# Binding the edge of a filamentous hemagglutinin domain

The surface covered by this minibinder lies near the end of the target chain, where short strands and loops offer hydrophobic side chains and exposed backbone. The target is a filamentous hemagglutinin N-terminal domain-containing protein from Fusobacterium, and the sequence may represent just one domain of it.

Target sequence: PIVNVSTPNHRGISVNEFLEYNIGKEGQVLNNADNVGRSHLAGLIHANPNLAPNQAANLIVLQVNGSNRSQIEGYLEALSREKVDVILSNENGLYINNGGTINIKNFTTTTGKVSLKDGDIVGIDVEKGRIAIGPKGLDVSNANYVEFLSKTLELA

Starting binder sequence: MKKYTMKFRVDKPVDVAKYLPNAKKVEQDGLDVTVYLDDLNAVFRDIGKLQAKGPSINAIKIEPN

The predicted pose of the binder on its target:
């Protein structure tokens, strides 16, 4: 599956809201490309129509507003000329098993609410939620860093 | 084989190194822990067993290198 990320705000942050956000075994591509590109997971992909030339996001925020935790069971790829930061937020939790990243600079998963002011991230407010990492884990070898922020962190 | 640095903070005093046999090296400054490792899943399992002894961990940062 392919997600065309939303137009970045004036600080270069693309804020994307979902009722549910899950990554299955086949993975998911975040299309942050202002021109046609070839993804590792999905092959050739058209330019994201939400991006003006040279206006790719510096940071992609994925904000899940529904009632279900996110199931992350495959790779998340950013189709992007330069590696991009990604924050995945779900107050109801995340389960990560057999995950990984491609072309993502810094990857944060959190149960905290991401707060923006004047287009900037000003905080991540963690009040509840669990991030659980299953026995197949998460491949972090392609990121600069990976970070988990939650009220409860369960490691298998 | 990839190498990783893992950083986290425990919420109570504990000798973390005793619980991480699959880590290459553990540095601990009070409640702040830095772990050097090359088998991420094995150390995740070690930390799971550490948490069964009572300490809570709310945040982990992992850097491959």

All structures and effects on binding described here come from prediction, not from laboratory measurement.

The binder has 65 residues, and every residue mentioned from 133 upward belongs to the target. At the outset, the binder's strand 4 pairs with the target's backbone, I60 with F148 and I62 with V146. Its helix 1 lies across the target's I133, V140, L155 and A156. Each candidate is built on, and compared with, the best design so far, called the template.

## Helix 1 and the paired strand

What happens when G48K puts a long, charged side chain on helix 1?

Result: The calculation has no real preference, and the template stays. Glycine only grazes the target's L155, whereas lysine rests against L155 and A156, and the binder's K61 also reaches E147. The added contact brings no predicted benefit.

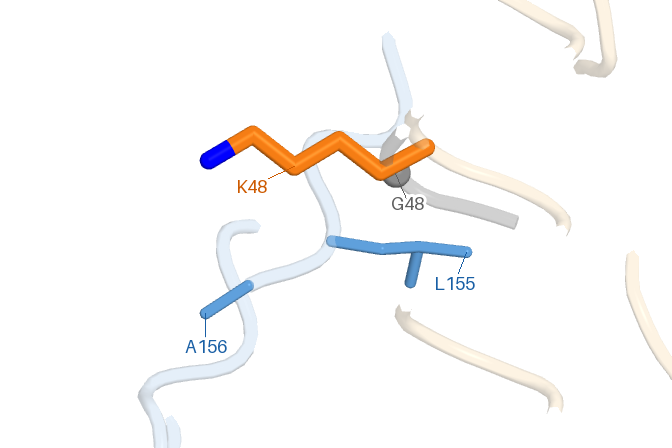
G48K beside target L155 and A156, with the old side chain in gray, the new one in orange and target residues in blue. Dashes in these pictures mark polar contacts in a single prediction; the text goes by what most predictions agree on, which may be fewer bonds.

How does strand 4 respond to I60V+P64L?

Result: The pair is disfavored by the calculation and set aside. V60 keeps the backbone bond to F148 and touches both F148 and L153. L64 trades proline's packing against S141 and A143 for a backbone bond with N144. In the binder's loop, I57 gains a backbone bond with L153, while N58 loses its bond to K151. Neither substitution can be blamed individually.

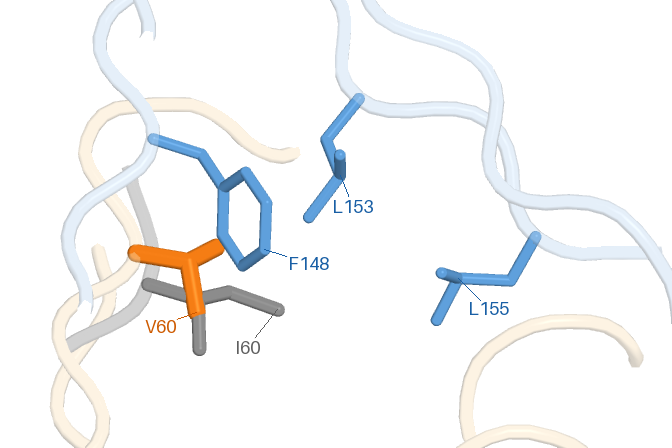
I60V with target F148, L153 and L155.

Valine is a natural strand former, so how does K61V fare?

Result: The calculation disfavors it, and lysine stays. K61 lies against the target's Y145, and valine touches both Y145 and E147. Since no contact is lost, one possible explanation is the removal of a positive charge near the acidic E147.

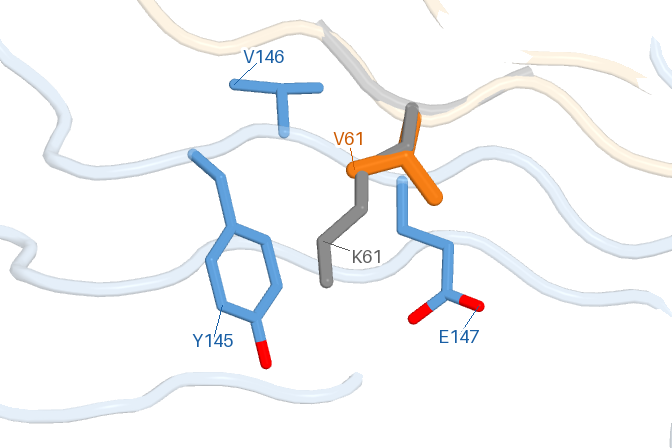
K61V with target Y145, V146 and E147.

What does a single hydroxyl group do in A59S, on the same strand?

Result: This candidate is favored by the calculation and becomes the template. Alanine only brushes F148, L149 and L153, while serine settles against L149, and K61 now meets E147. No hydrogen bond from the hydroxyl appears, so the gain may reflect a subtle change in how the strand sits.

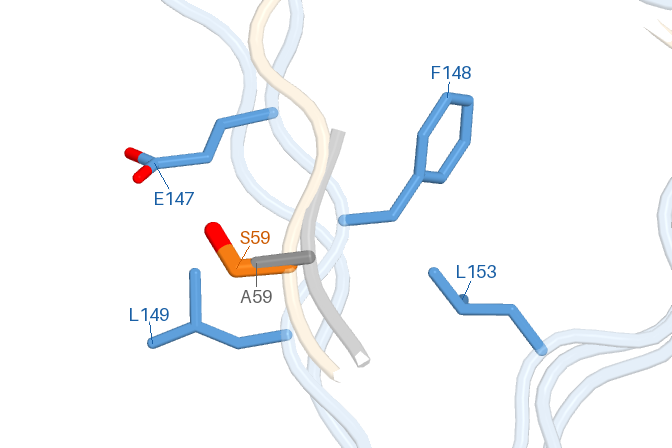
A59S with target E147, F148, L149 and L153.

What if helix 1 carries two tryptophans, L40W+F44W?

Result: Together they are disfavored by the calculation, and neither is kept. W40 extends from V140 to I133 and L138, and W44 adds F148, L153 and E154 to phenylalanine's partners, I133 and L155. The binder's N58 and S59 also gain hydrogen bonds. However, R45 leaves A156 and I47 leaves L155, suggesting that the added bulk shifts the rest of the helix off the target.

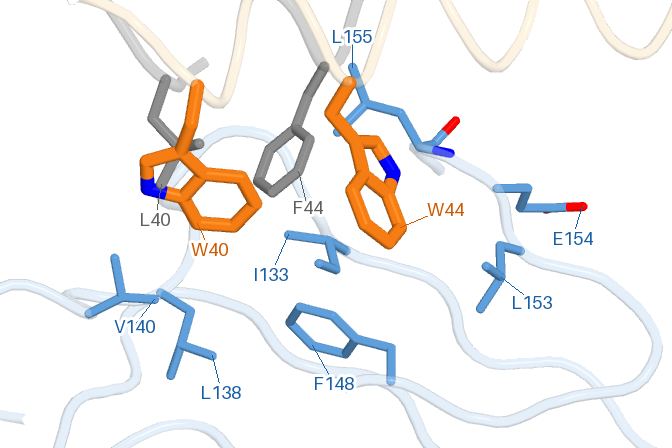
L40W+F44W with target I133, L138, V140, F148, L153 and L155.

How does trimming a strand 4 side chain to a methyl group, I60A, turn out?

Result: The calculation favors it by a large margin, and it joins S59 in the template. Alanine keeps the backbone bond with F148 but gives up isoleucine's contact with L153. The binder's I57 now packs against L153 and pairs with its backbone, and Q51 gains a bond to the backbone of L155. Isoleucine, which branches right beside the main chain, may have been keeping these neighbors from settling.

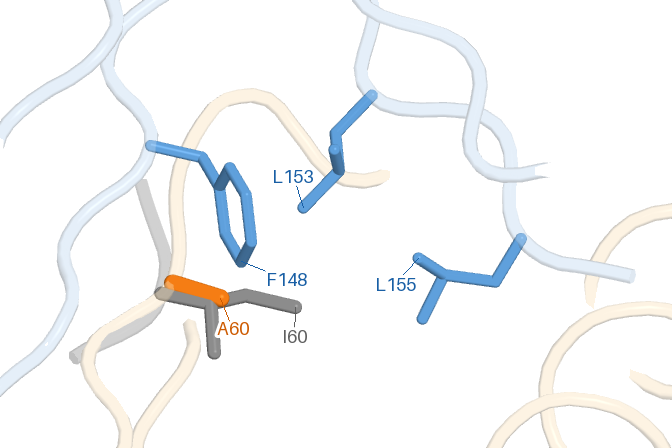
I60A with target F148, L153 and L155.

## Around the rim of the interface

Does it matter which basic residue sits in the binder's opening loop, as in K2R?

Result: To the calculation it makes little difference, so K2 remains. Lysine touches the target's S141, while arginine finds no lasting partner. That peripheral contact seems to contribute little.

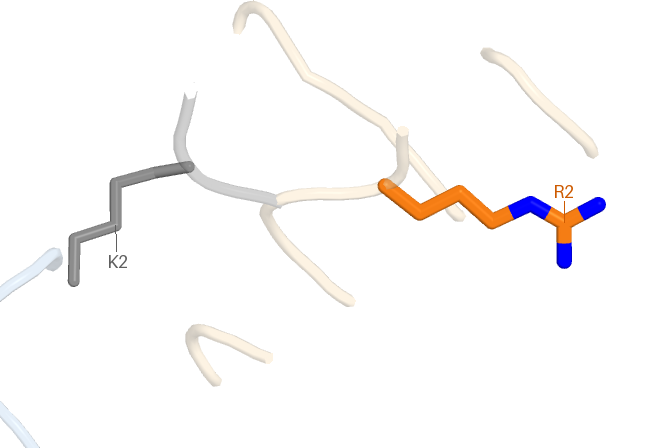
K2R, with the old binder laid onto the new pose and no target residue near enough to be drawn.

How does a compact hydrophobic residue do on helix 1, with G48V?

Result: It is strongly disfavored by the calculation, and glycine stays. Valine meets L155 and A156, just as lysine did. K2 gains a bond to the backbone of S141, but N58 loses its bond to K151. Valine is branched close to the backbone and less suited to helices, so it may crowd a spot where flexible lysine could bend away, though lysine was tried on an earlier template.

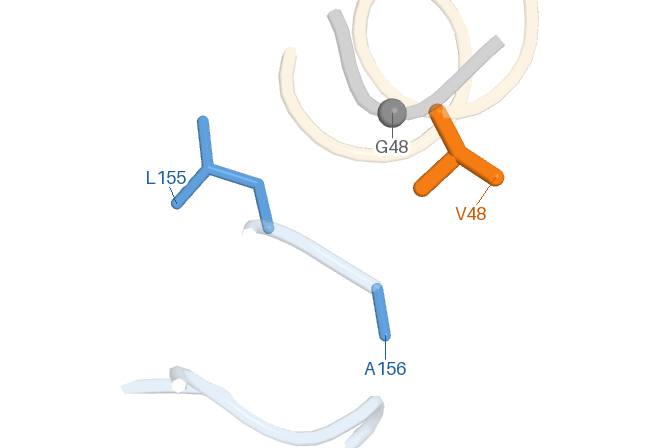
G48V with target L155 and A156.

What happens if S59A restores the original alanine on strand 4?

Result: The candidate is neither favored nor disfavored, and serine is retained. Both residues sit against L149. With A60 in place, the hydroxyl appears dispensable, a reminder that a substitution's value can depend on its neighbors.

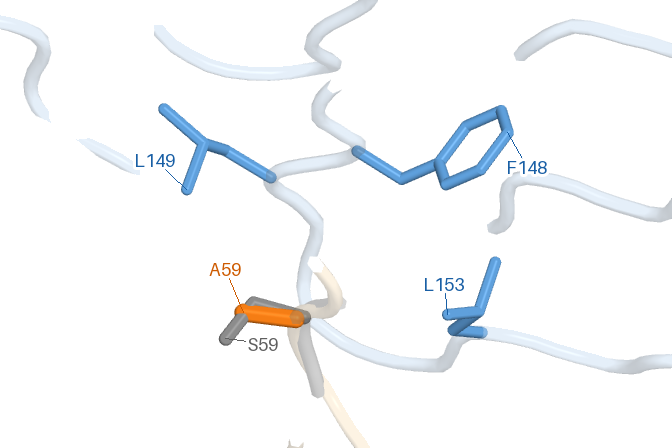
S59A with target F148, L149 and L153.

And a longer side chain at the same position, S59M?

Result: This one the calculation disfavors, leaving the template unchanged. Methionine only skims F148, L149 and L153, without serine's close fit against L149. N58 loses hydrogen bonds to S150 and K151, and K61 parts from E147. Taken with alanine and serine, this suggests that the site suits a small residue.

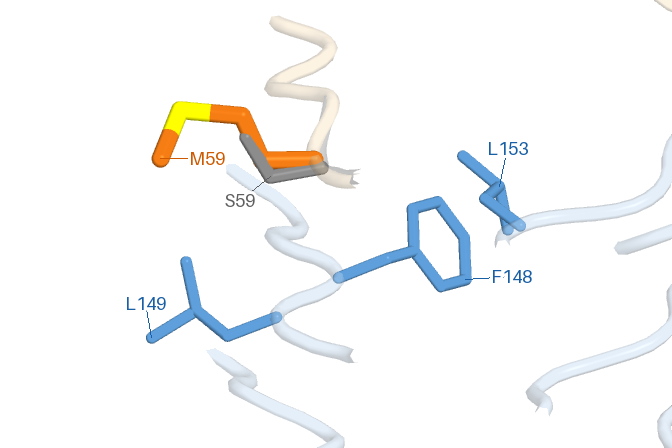
S59M with target F148, L149 and L153.

## The loop before strand 4 and its neighbors

What follows when I57Q makes this loop position polar?

Result: The calculation strongly disfavors the substitution, and I57 stays. Glutamine preserves the backbone pairing with L153 but no longer packs against that leucine, and N58 loses its bond to K151. The backbone bond alone seems insufficient without a well-fitting hydrophobic side chain.

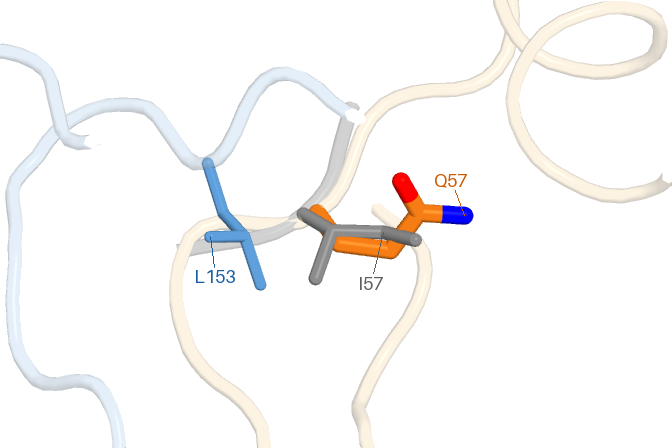
I57Q with target L153.

How does an aromatic ring fare on strand 4, with I62F?

Result: It is heavily disfavored by the calculation and not adopted. I62 pairs with the backbone of V146, but with phenylalanine the model cannot place the binder reliably. The ring may be too large, though so uncertain a structure cannot establish the cause.

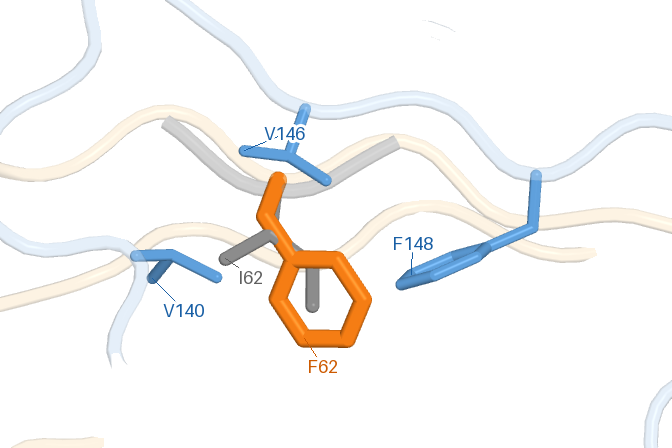
I62F with target V140, V146 and F148.

What about an aromatic ring in the loop, I57Y?

Result: This too is disfavored by a wide margin, so isoleucine remains. Where I57 both pairs with and packs against L153, tyrosine yields no trustworthy binding arrangement, and there are no new contacts to interpret. Together with glutamine, it hints that the position needs a compact aliphatic shape.

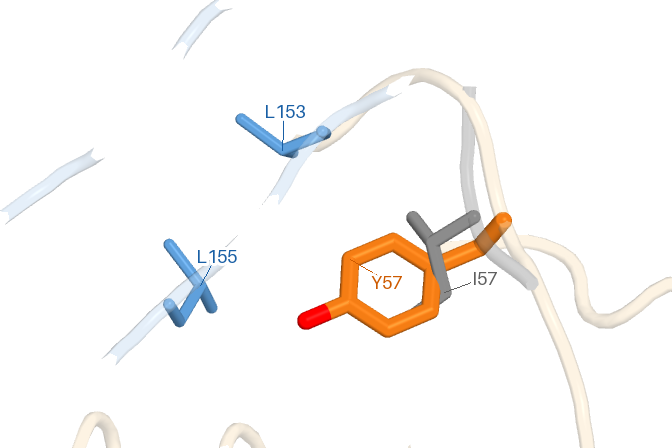
I57Y with target L153 and L155.

On helix 1, what comes of exchanging an amide for a hydrocarbon, Q51L?

Result: Leucine is disfavored by the calculation, and Q51 is kept. Glutamine hydrogen-bonds to the backbone of L153 and L155. Leucine cannot, and it hardly reaches either residue, although the binder's I62 gains contact with F148. Even between two target leucines, the useful partner appears to be their polar backbone.

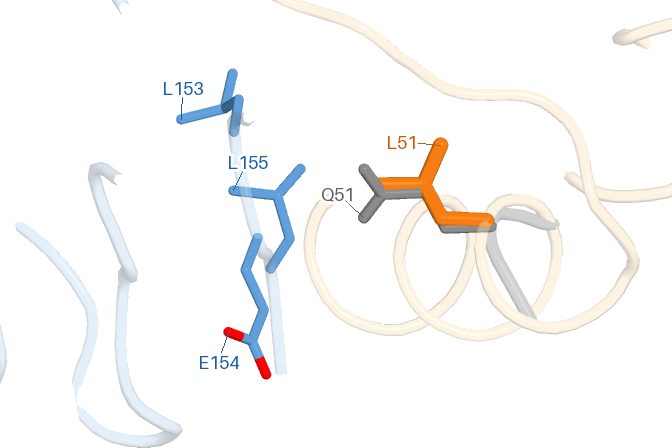
Q51L with target L153, E154 and L155.

## The two faces of strand 4 and the adjoining helix

How does a neutral, polar side chain perform in K61Q?

Result: The calculation disfavors it, so lysine stays. Glutamine retains the packing against Y145 and E147 and adds a hydrogen bond to E147, while I62 gains contact with F148. These contacts do not explain the decline. Valine and glutamine both remove the positive charge, which supports an electrostatic role for K61, although no salt bridge is seen.

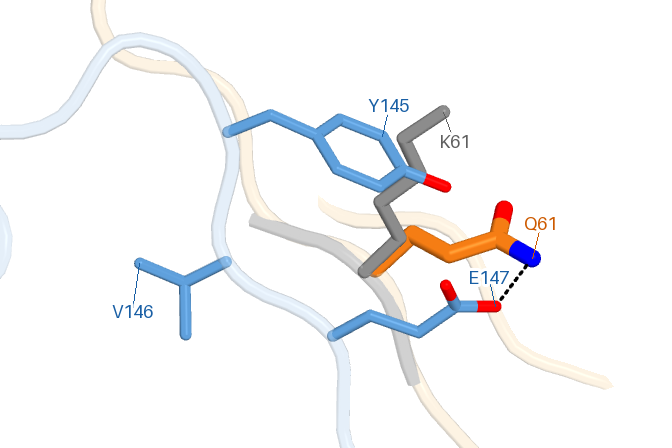
K61Q with target Y145, V146 and E147.

What happens when both faces of the strand change, in A60M+E63R?

Result: The combination is favored by the calculation, and both substitutions enter the template. M60 keeps the backbone bond with F148 and reaches the side chains of F148, L153 and L155. Being flexible and unbranched, it may fill this space without the crowding suspected for isoleucine. R63 lies against Y145, as glutamate did, and adds a hydrogen bond to N144. K2 loses its contact with S141. The gain belongs to the pair, since neither substitution is tested alone.

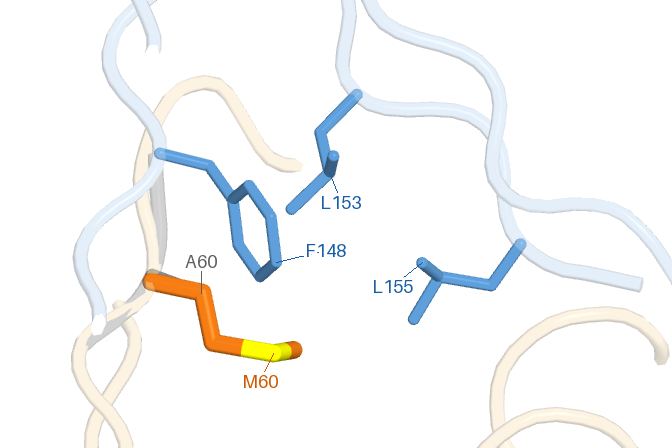
A60M with target F148, L153 and L155.

What does a smaller hydrophobic residue on helix 1 do, with F44V?

Result: The calculation disfavors it sharply, and F44 remains. Phenylalanine spans I133 and L155, whereas valine reaches only L155. R45 leaves A156, and N58 touches K151 but no longer bonds to its backbone. The ring probably supplies the reach needed to seat the helix.

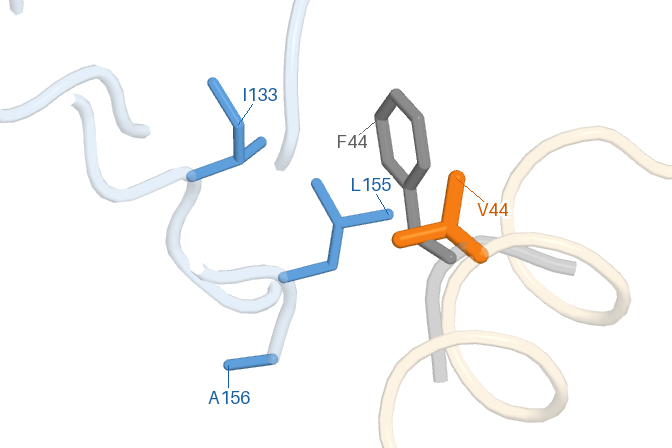
F44V with target I133, L155 and A156.

How do a helix substitution and a strand substitution combine in G48A+I62F?

Result: They are strongly disfavored by the calculation, and the template is unchanged. A48 touches L155 and A156, and F62 keeps its backbone pairing while packing against V140, V146 and F148. K2 and F44 also gain contacts. Yet Y4 and L40 both lose V140, and R45 loses A156, as though the ring displaces its neighbors. That fits the earlier result for I62F alone, but leaves alanine's share unknown.

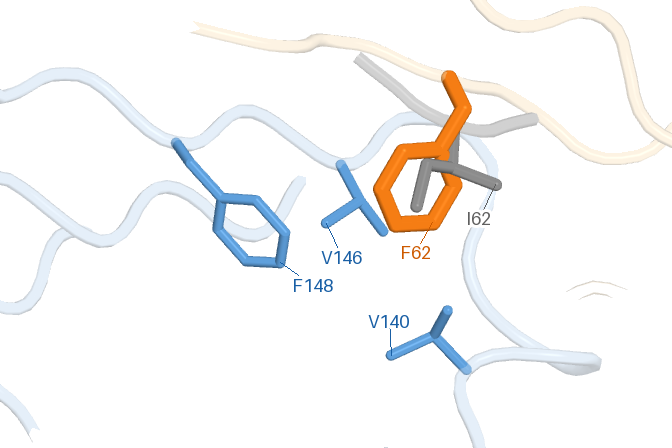
I62F with target V140, V146 and F148.

What comes of placing tryptophans in the helix and the loop, N41W+I57W?

Result: The pair is disfavored by a large margin, and neither is carried forward. N41 only grazes the target loop from P135 to L138, while W41 lies against I133. W57 loses isoleucine's backbone pairing and close fit with L153. R45 leaves A156, Q51 loses its bond to L155, and N58 loses one to S150. Other replacements of I57 make W57 a likely contributor, but the two effects cannot be separated.

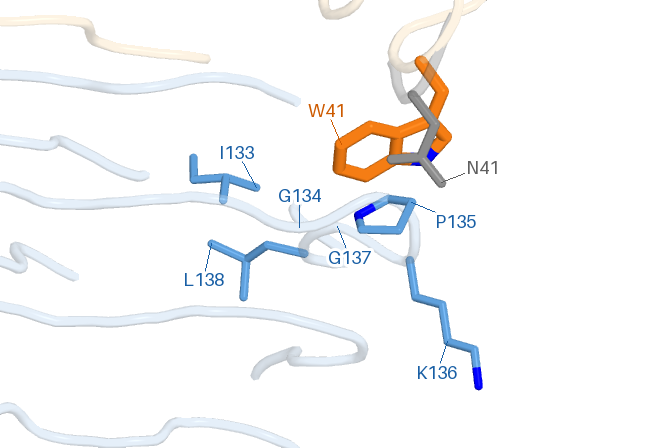
N41W with target I133 and the loop from G134 to L138.

## What this surface asks of a binder

The best design overall carries A59S+I60M+E63R relative to the start. The calculation strongly favors it over the starting binder and models its interface with confidence.

Final binder sequence: MKKYTMKFRVDKPVDVAKYLPNAKKVEQDGLDVTVYLDDLNAVFRDIGKLQAKGPSINSMKIRPN

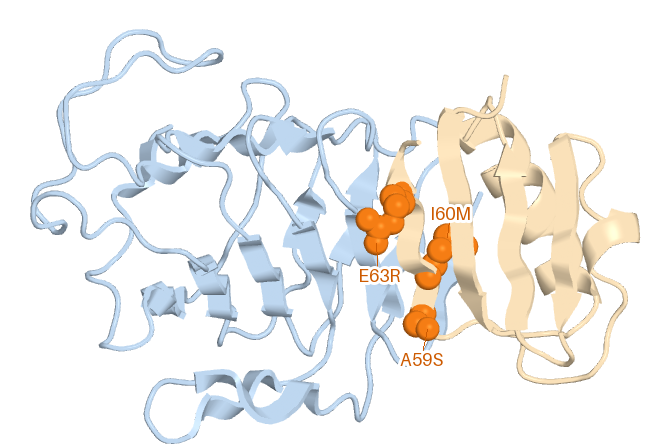
The whole final complex, with the target in pale blue, the binder in pale orange and side chains that differ from the start as orange spheres.

The predictions favor a binder that pairs with the target's exposed backbone, through positions 57, 58, 60 and 62 against L153, S150, F148 and V146. Along this stretch they prefer isoleucine at 57, a small serine or alanine at 59, and isoleucine over phenylalanine at 62. Position 60 does best with an unbranched side chain: alanine, or methionine when accompanied by R63. On the other face, lysine at 61 suits Y145 and E147, and R63 can reach N144.

On the helix, the predictions favor phenylalanine at 44 to bridge I133 and L155, and glutamine at 51 to bond with the target's backbone. L40 and I47, along with Y4 on strand 1, supply the surrounding packing. Position 48 can stay glycine, and position 2 appears to matter little.

The predictions argue against valine at 44 or 48, paired tryptophans at 40 and 44, glutamine or aromatic rings at 57, methionine at 59, and removing the charge at 61 or the amide at 51. Above all, they favor side chains that let their neighbors stay seated, since added contacts at one position often come with losses elsewhere.